User: A tryptophan on a helix stands out at this site on the Activator of Hsp90 ATPase-like protein from the Bacteroidota/Chlorobiota group.

The target is: MEECFELSESGDIVRIEPLEYLRYDSNLDWDKNWIKTKVFIKGGAFSGEYIADFMSVDFLRFRNEFNALYDNLSGSAYFYDLEGYLEMKIKGDGFGHFNVDVKACDAPGVNASYLTFWMTFDQTYIKQMVRGLDAIIKEFPVVGNLK

The starting minibinder, 77 residues long, is: KIVTESEEGFTVEVEEEDDVVYRTIYDEDGNELERLILSERAKELFENNRLMVLVEFDGKLYRLSVQDGEARVERIR

Co-folded model of the target and the binder:
């Protein structure tokens, strides 16, 4: 539960639940960082749950950008993954309100189908979401010598 | 094996070997920056000439796509 990022507003949902490292024993340092992740998406009447392969670096990058967004209330944070399972573009208005563009894909590839929608949230939700991201990074840190 | 060079100074190599598909990124001097094994879904996509993956280089985001045996790299951010 604490190892979960969730954005929930007005009945729409983005939930990211990392489950386990996939190749922790790999000889390739980057490869050690693959994480099997459950994604749940609800945009209006359309919903889906799927497994995505994310990387620990994706969570860390997003968490750092999201923290900066909290500190400034303006700017952007962008979650994306190597294989194209989920994009979230978050933009703050400088006054404590945030817009999110979501693009979700359960089966990425050339000519894939997408669920796209937008959400909003205000600054009162940020601390909880940062705690979720921090919990993810604590359980699934970046491992190996990445360079 | 597919190799594509970007005008931005990196090379992406995608190669199936021993039933897995590697993606490797090199800088313009040929130094390996990143090497990993793609997912089983990405392997299926590669084998069917439908692979699409993201590449980050020098703070910029690119999309590598492989279609009909040809690779292209497109900057998206």
């Amino acid at each position: 539960m604490e190892e979960c990022f969730e954005l929930s507003e007005s009945g729409d949902i983005v939930r990211i639940e990392p489950l386990e490292y996939l190749r922790y024993d790999s000889n390739l340092d980057w490869d050690k960082n693959w994480i099997k992740t459950k994604v749940f998406i609800k945009g209006g009447a359309f919903s889906g749950e799927y497994i995505a392969d994310f990387m620990s670096v994706d969570f860390l990058r997003f968490r750092n950008e999201f923290n900066a967004l909290y500190d400034n209330l303006s700017g952007s944070a962008y979650f994306y993954d190597l294989e194209g399972y989920l994009e979230m573009k978050i933009k703050g208005d400088g006054f404590g309100h945030f817009n999110v563009d979501v693009k979700a894909c359960d089966a990425p590839g050339v000519n894939a189908s997408y669920l796209t929608f937008w959400m909003t949230f205000d600054q009162t939700y940020i601390k909880q979401m940062v705690r979720g991201l921090d919990a993810i990074i604590k359980e699934f840190p970046v491992v190996g010598n990445l360079k | 094996k597919i190799v594509t060079e970007s005008e931005e100074g990196f090379t992406v190599e995608v190669e199936e070997e021993d039933d897995v598909v590697y993606r490797t990124i090199y800088d313009e001097d040929g130094n390996e920056l990143e090497r990993l094994i793609l997912s089983e879904r990405a392997k299926e996509l590669f084998e069917n000439n439908r692979l699409m993956v993201l590449v980050e280089f020098d703070g910029k985001l690119y999309r590598l796509s492989v279609q009909d045996g040809e690779a292209r790299v497109e900057r998206i951010r």

How do they meet?

Advisor: Every structure and outcome here is computed by prediction, with nothing measured in a lab. The binder's fourth strand runs past that tryptophan, target Trp30, and its neighbours Asp31 and Trp34. The fifth strand lies against target Tyr80 and Leu82, while the binder's helix and the following loop meet the target loop from Ala107 to Val110. Each round makes swaps in the parent, meaning the best design so far.

User: What does L51F/M52L/L61K do?

Advisor: It brings a large predicted loss. In the parent, binder Leu51 grazes target Val110, Met52 rests on target Gly109 and Val110, and Leu61 lies against target Tyr78 and Tyr80. The variant cannot be placed reliably. Lysine may suit those rings poorly, but no single swap can be blamed.

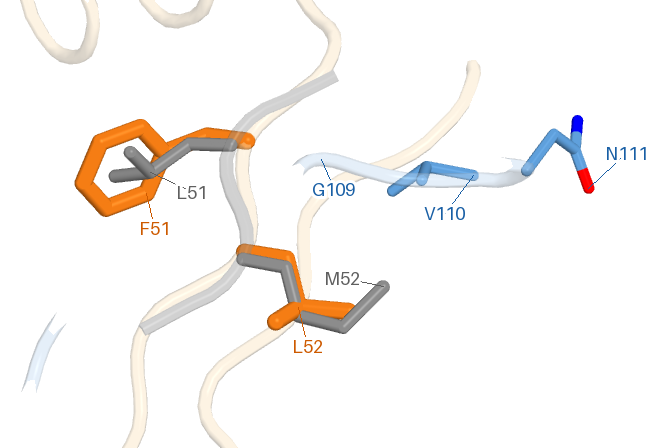
M52L and L51F are laid onto the parent's pose, with old side chains gray, new ones orange, and target Gly109, Val110 and Asn111 blue. Each close-up shows one of several predicted models, with close polar atoms joined by dashes; the text goes by what most predictions agree on, which may be fewer bonds.

User: And Q67R, on the sixth strand?

Advisor: The predicted loss is large. Binder Gln67 sits against target Val110, whereas arginine leaves the complex uncertain. Its extra length or charge may be unwelcome beside that hydrophobic side chain.

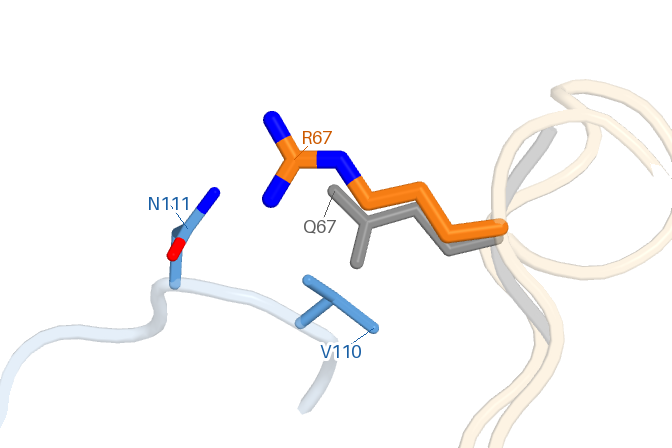
Q67R is overlaid on the parent's pose near target Val110 and Asn111.

User: What about R23W, on the third strand?

Advisor: That gives a large predicted loss too. Binder Arg23 leans on target Leu82, and with tryptophan no dependable arrangement emerges. The rigid double ring may be too bulky there.

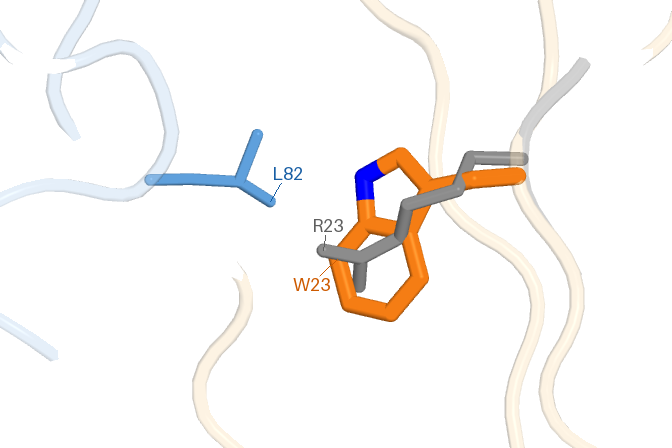
R23W is laid onto the parent's pose beside target Leu82.

User: How does E34M/L36V/I37S fare on the fourth strand?

Advisor: It yields a predicted gain and becomes the parent. Binder Met34 touches target Trp30, as glutamate does. The smaller Val36 keeps target Trp30 but gives up leucine's contacts with target Trp34, Met55 and Leu82. Ser37 retains the backbone hydrogen bonds to target Arg23, Asp31 and Trp34, and its hydroxyl bonds to Arg23 and Asp31, where isoleucine's side chain only packs. Binder Leu38 loses its backbone bond to target Arg23. Offering charged residues a polar partner plausibly helps, though the swaps are not tested separately.

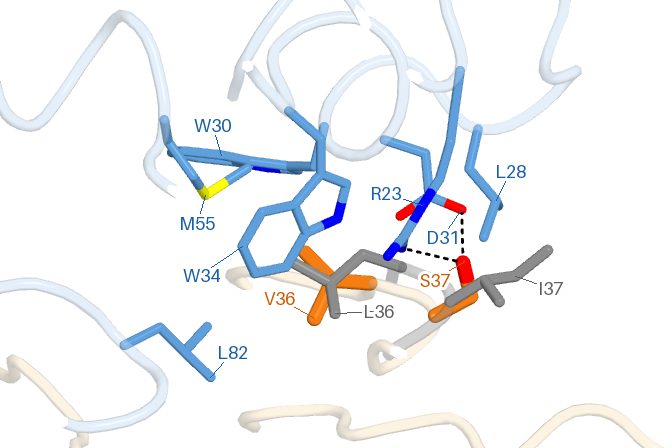
L36V and I37S appear among target Arg23, Trp30, Asp31 and Trp34.

User: What happens with R41D, in the helix?

Advisor: A large predicted loss follows. Binder Arg41 donates hydrogen bonds to the backbone of target Ala107 and Pro108 and packs against both. Aspartate cannot donate to those carbonyls, which may be why the variant has no clear placement.

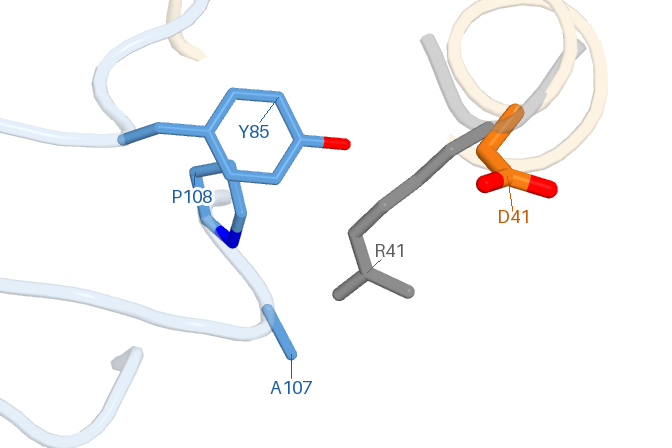
R41D is overlaid on the parent's pose by target Tyr85, Ala107 and Pro108.

User: And L61F, on the sixth strand?

Advisor: This round is a predicted loss. Binder Leu61 touches both target Tyr78 and Tyr80, but phenylalanine keeps only Tyr80. Binder Arg23 gains a salt bridge to target Glu83, while binder Glu56 loses its hydrogen bond to target Tyr80 and binder Ser37 its backbone bond to target Arg23. The larger ring seems to shift the fit.

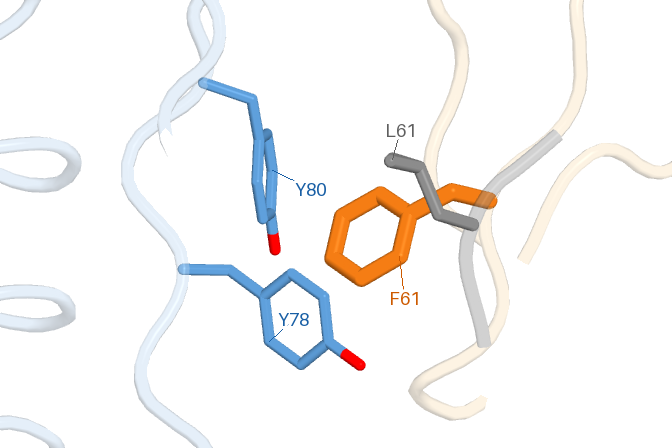
L61F is shown with target Tyr78 and Tyr80.

User: What does R41E give?

Advisor: It gives a large predicted loss, with no trustworthy pose. Glutamate reaches farther than aspartate, yet it too is negative and cannot replace arginine's bonds to the backbone of target Ala107 and Pro108.

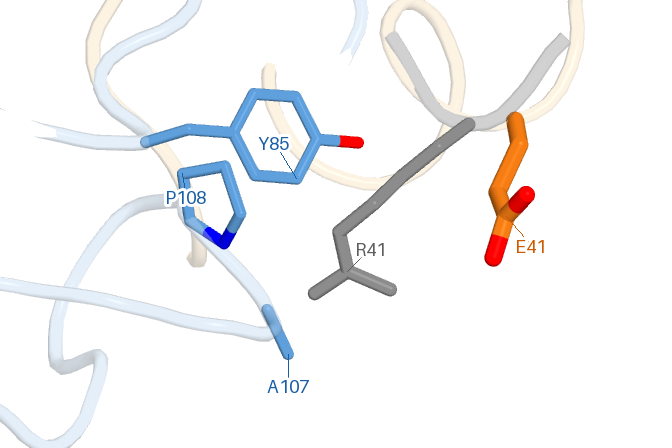
R41E is set on the parent's pose near target Tyr85, Ala107 and Pro108.

User: How about R23L?

Advisor: A predicted gain makes this the new parent. Binder Leu23 rests on target Leu82 as arginine does, although binder Leu54 loses its own packing there. A compact, uncharged side chain probably suits that hydrophobic partner better than arginine or bulky tryptophan.

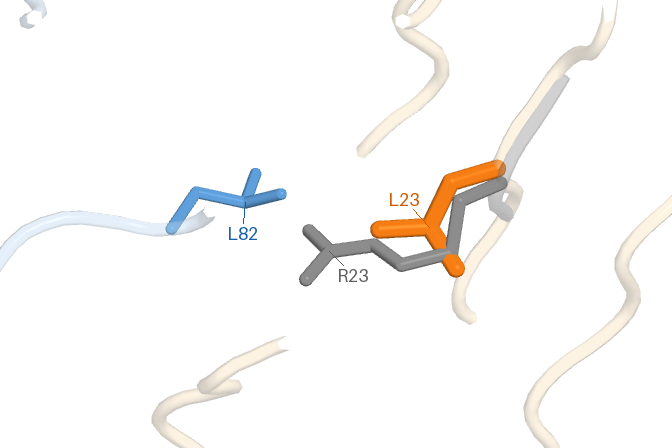
R23L appears beside target Leu82.

User: What comes of E32F/L51A/L61V?

Advisor: The result is a large predicted loss. The parent's loop residues Glu32 and Leu51 only brush target Lys147 and Val110, respectively, while its Leu61 spans target Tyr78 and Tyr80. Valine might fall short of those rings, but combined swaps and an uncertain structure leave the cause open.

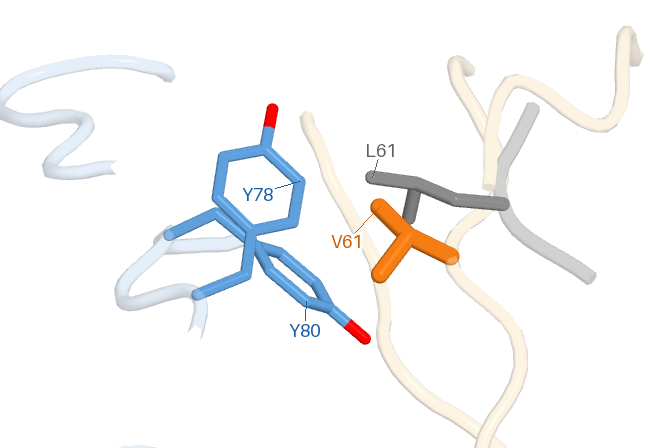
L61V is laid onto the parent's pose against target Tyr78 and Tyr80.

User: And L23F/L38Q/L45V?

Advisor: Together they cause a large predicted loss. In the parent, Leu23 meets target Leu82, Leu45 in the helix meets target Gly109, and Leu38 in a loop skims target Arg23, Trp34, Leu82 and Glu83. The variant finds no settled position, and added bulk, added polarity or shorter reach could each be responsible.

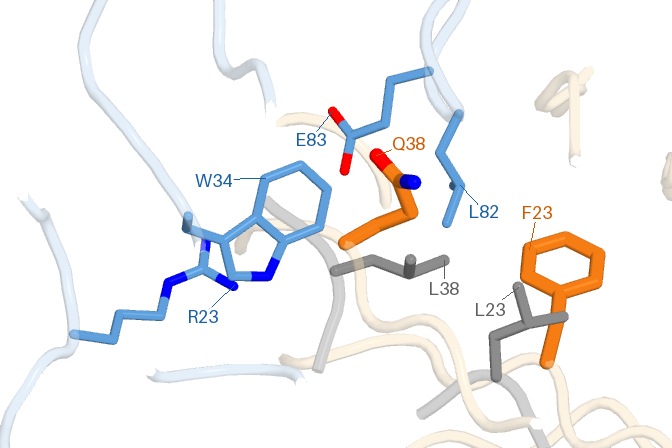
L38Q and L23F are overlaid on the parent's pose among target Arg23, Trp34, Leu82 and Glu83.

User: What does R41V do?

Advisor: The predicted loss is large, and the complex is unresolved. Valine carries no charge but cannot make arginine's bonds to target Ala107 and Pro108. With both acids also losing, the likely common cause is removal of a long hydrogen bond donor.

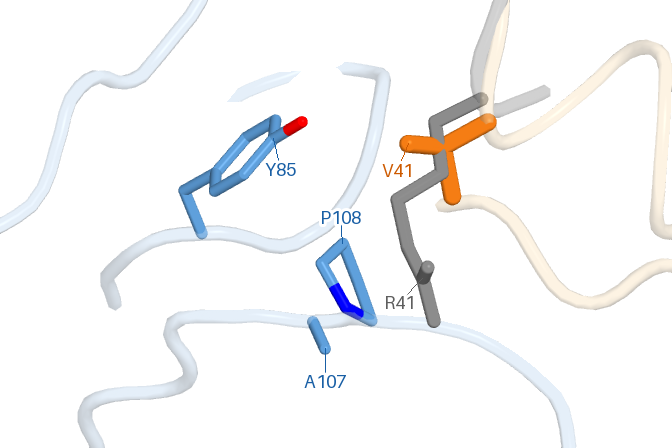
R41V sits on the parent's pose beside target Tyr85, Ala107 and Pro108.

User: How does Q67S compare?

Advisor: The prediction is essentially unchanged, and the parent stays. Serine gives up glutamine's contact with target Val110, and binder Ser37 loses a side-chain bond to target Arg23. Glutamine's contact thus looks dispensable, suggesting that arginine's trouble here comes from what it adds.

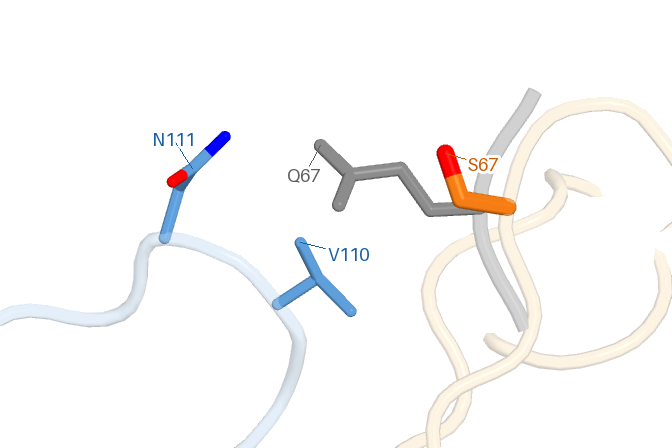
Q67S is shown near target Val110 and Asn111.

User: What about S37P?

Advisor: It produces a predicted loss. Proline packs against target Leu28 and Asp31 and keeps the backbone bond to target Trp34, but serine's bonds to target Arg23 and Asp31 vanish. Binder Arg35 and Val36 also let go of target Leu28 and Asp31, respectively. Proline lacks both a hydroxyl and a backbone amide hydrogen, which probably matters in this polar spot.

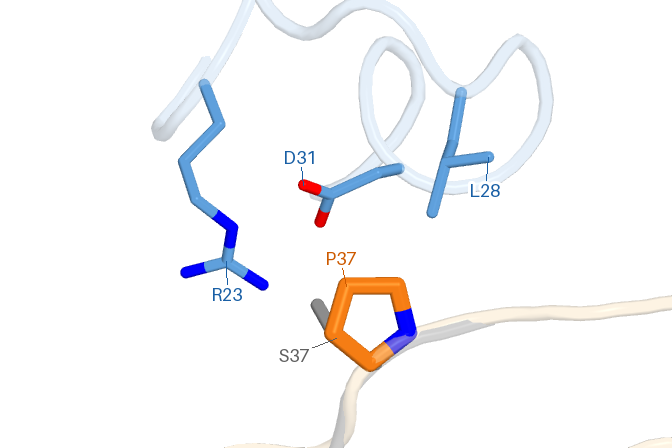
S37P appears with target Arg23, Leu28 and Asp31.

User: And S37F?

Advisor: Here the predicted loss is large. Phenylalanine lies against target Leu28 and Asp31 and keeps backbone bonds to target Asp31 and Trp34, but loses the hydroxyl's bonds and the backbone bond to target Arg23. Target Leu82 trades binder Leu23 for Met34, and binder Val36 leaves target Asp31. The ring's bulk may disturb the neighbouring packing.

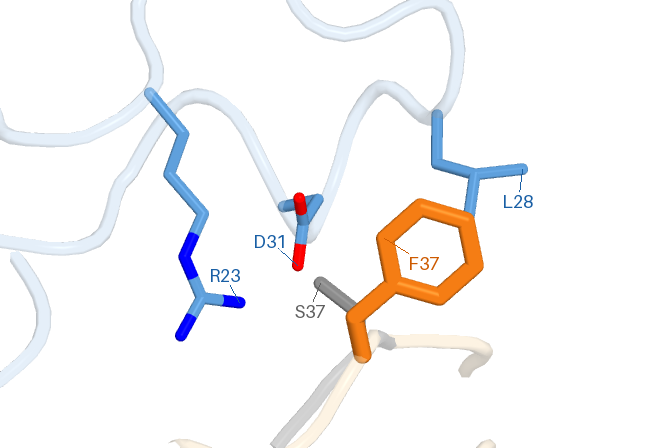
S37F is drawn among target Arg23, Leu28 and Asp31.

User: What follows from M34W?

Advisor: That swap is a predicted loss. The new binder tryptophan keeps methionine's contact with target Trp30 and adds target Leu82, so the contacts do not explain the result.

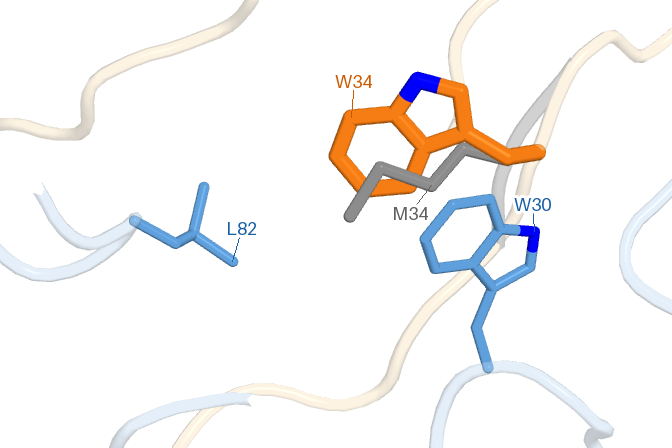
M34W is shown with target Trp30 and Leu82.

User: How about R77L, on the seventh strand?

Advisor: It comes out about level in the prediction and is not carried forward. Leucine keeps arginine's packing against target Tyr78 but drops the salt bridge to target Glu65, which therefore seems to contribute little.

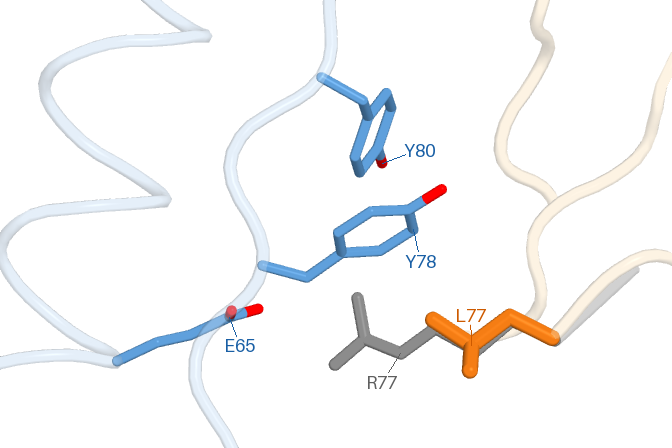
R77L appears near target Glu65, Tyr78 and Tyr80.

User: What does V36K/L45M/L54F give?

Advisor: A large predicted loss results, with no reliable placement. The parent's Val36 nestles against target Trp30, Asp31 and Trp34, and its Leu45 touches target Gly109. Its Leu54 rests on target Tyr80 and pairs backbones with target Leu82. Burying lysine or crowding the tyrosine could be costly, but the effects cannot be separated.

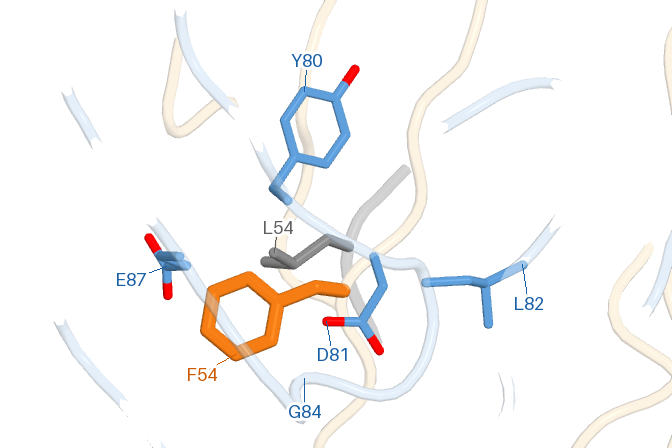
L54F is laid onto the parent's pose near target Tyr80, Asp81 and Leu82.

User: And R50K, in the loop after the helix?

Advisor: It leads to a large predicted loss. Binder Arg50 packs against target Val110 and bonds to its backbone through both main chain and side chain. Lysine holds no lasting contact, while binder Val36 loses target Asp31 and binder Leu61 loses target Tyr78. Positive charge alone seems unable to replace arginine's reach and bonding geometry.

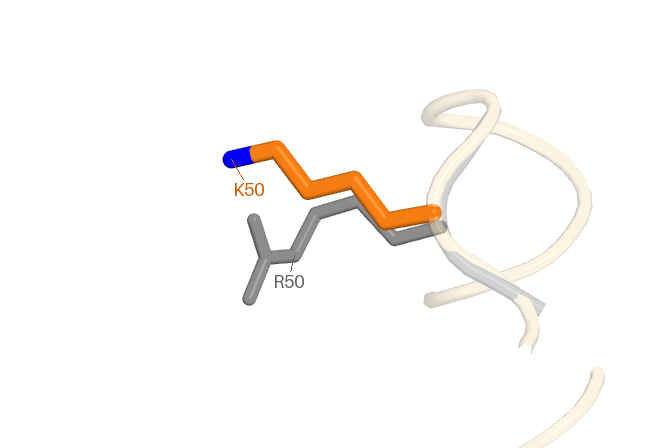
R50K is shown with the parent laid onto the new pose and no target residue near enough to draw.

User: What happens with L38Y?

Advisor: The predicted loss is large. Tyrosine presses on target Trp34 and Leu82, which leucine only grazes. Meanwhile binder Leu23, Met34 and Arg35 lose target Leu82, Trp30 and Leu28, respectively, suggesting that the ring wedges the neighbouring strands away.

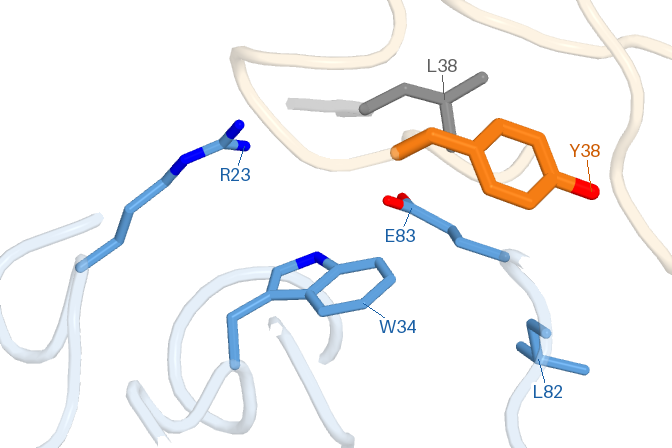
L38Y appears among target Arg23, Trp34, Leu82 and Glu83.

User: Which design comes out best overall?

Advisor: The one carrying R23L/E34M/L36V/I37S, a large predicted gain over the start, with a confidently modelled interface.

Its sequence is: KIVTESEEGFTVEVEEEDDVVYLTIYDEDGNELMRVSLSERAKELFENNRLMVLVEFDGKLYRLSVQDGEARVERIR

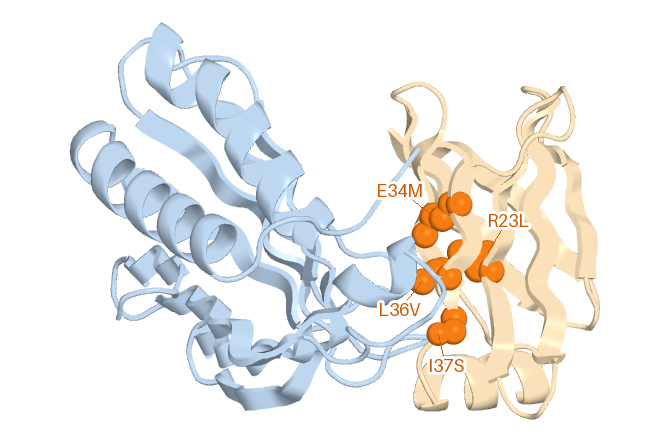
The whole final complex shows the target in pale blue, the binder in pale orange, and the side chains changed from the start as orange spheres.

User: So what does this target want from a binder?

Advisor: The predictions favor arginine at binder positions 41 and 50, donating hydrogen bonds to the backbone of target Ala107, Pro108 and Val110. They also favor a small hydroxyl side chain at binder position 37, facing target Arg23 and Asp31.

Around these anchors they prefer moderately sized hydrophobic residues: binder Leu23 on target Leu82, binder Leu61 across target Tyr78 and Tyr80, and binder Met34 and Val36 on target Trp30, though that pair's benefit is never isolated. Binder Gln67 tolerates serine, and binder Arg77 tolerates leucine.

They disfavor aromatic bulk at binder positions 23, 34, 37, 38 and 61, even where it adds contacts, along with proline at 37, acids or valine at 41, lysine at 50 and arginine at 67.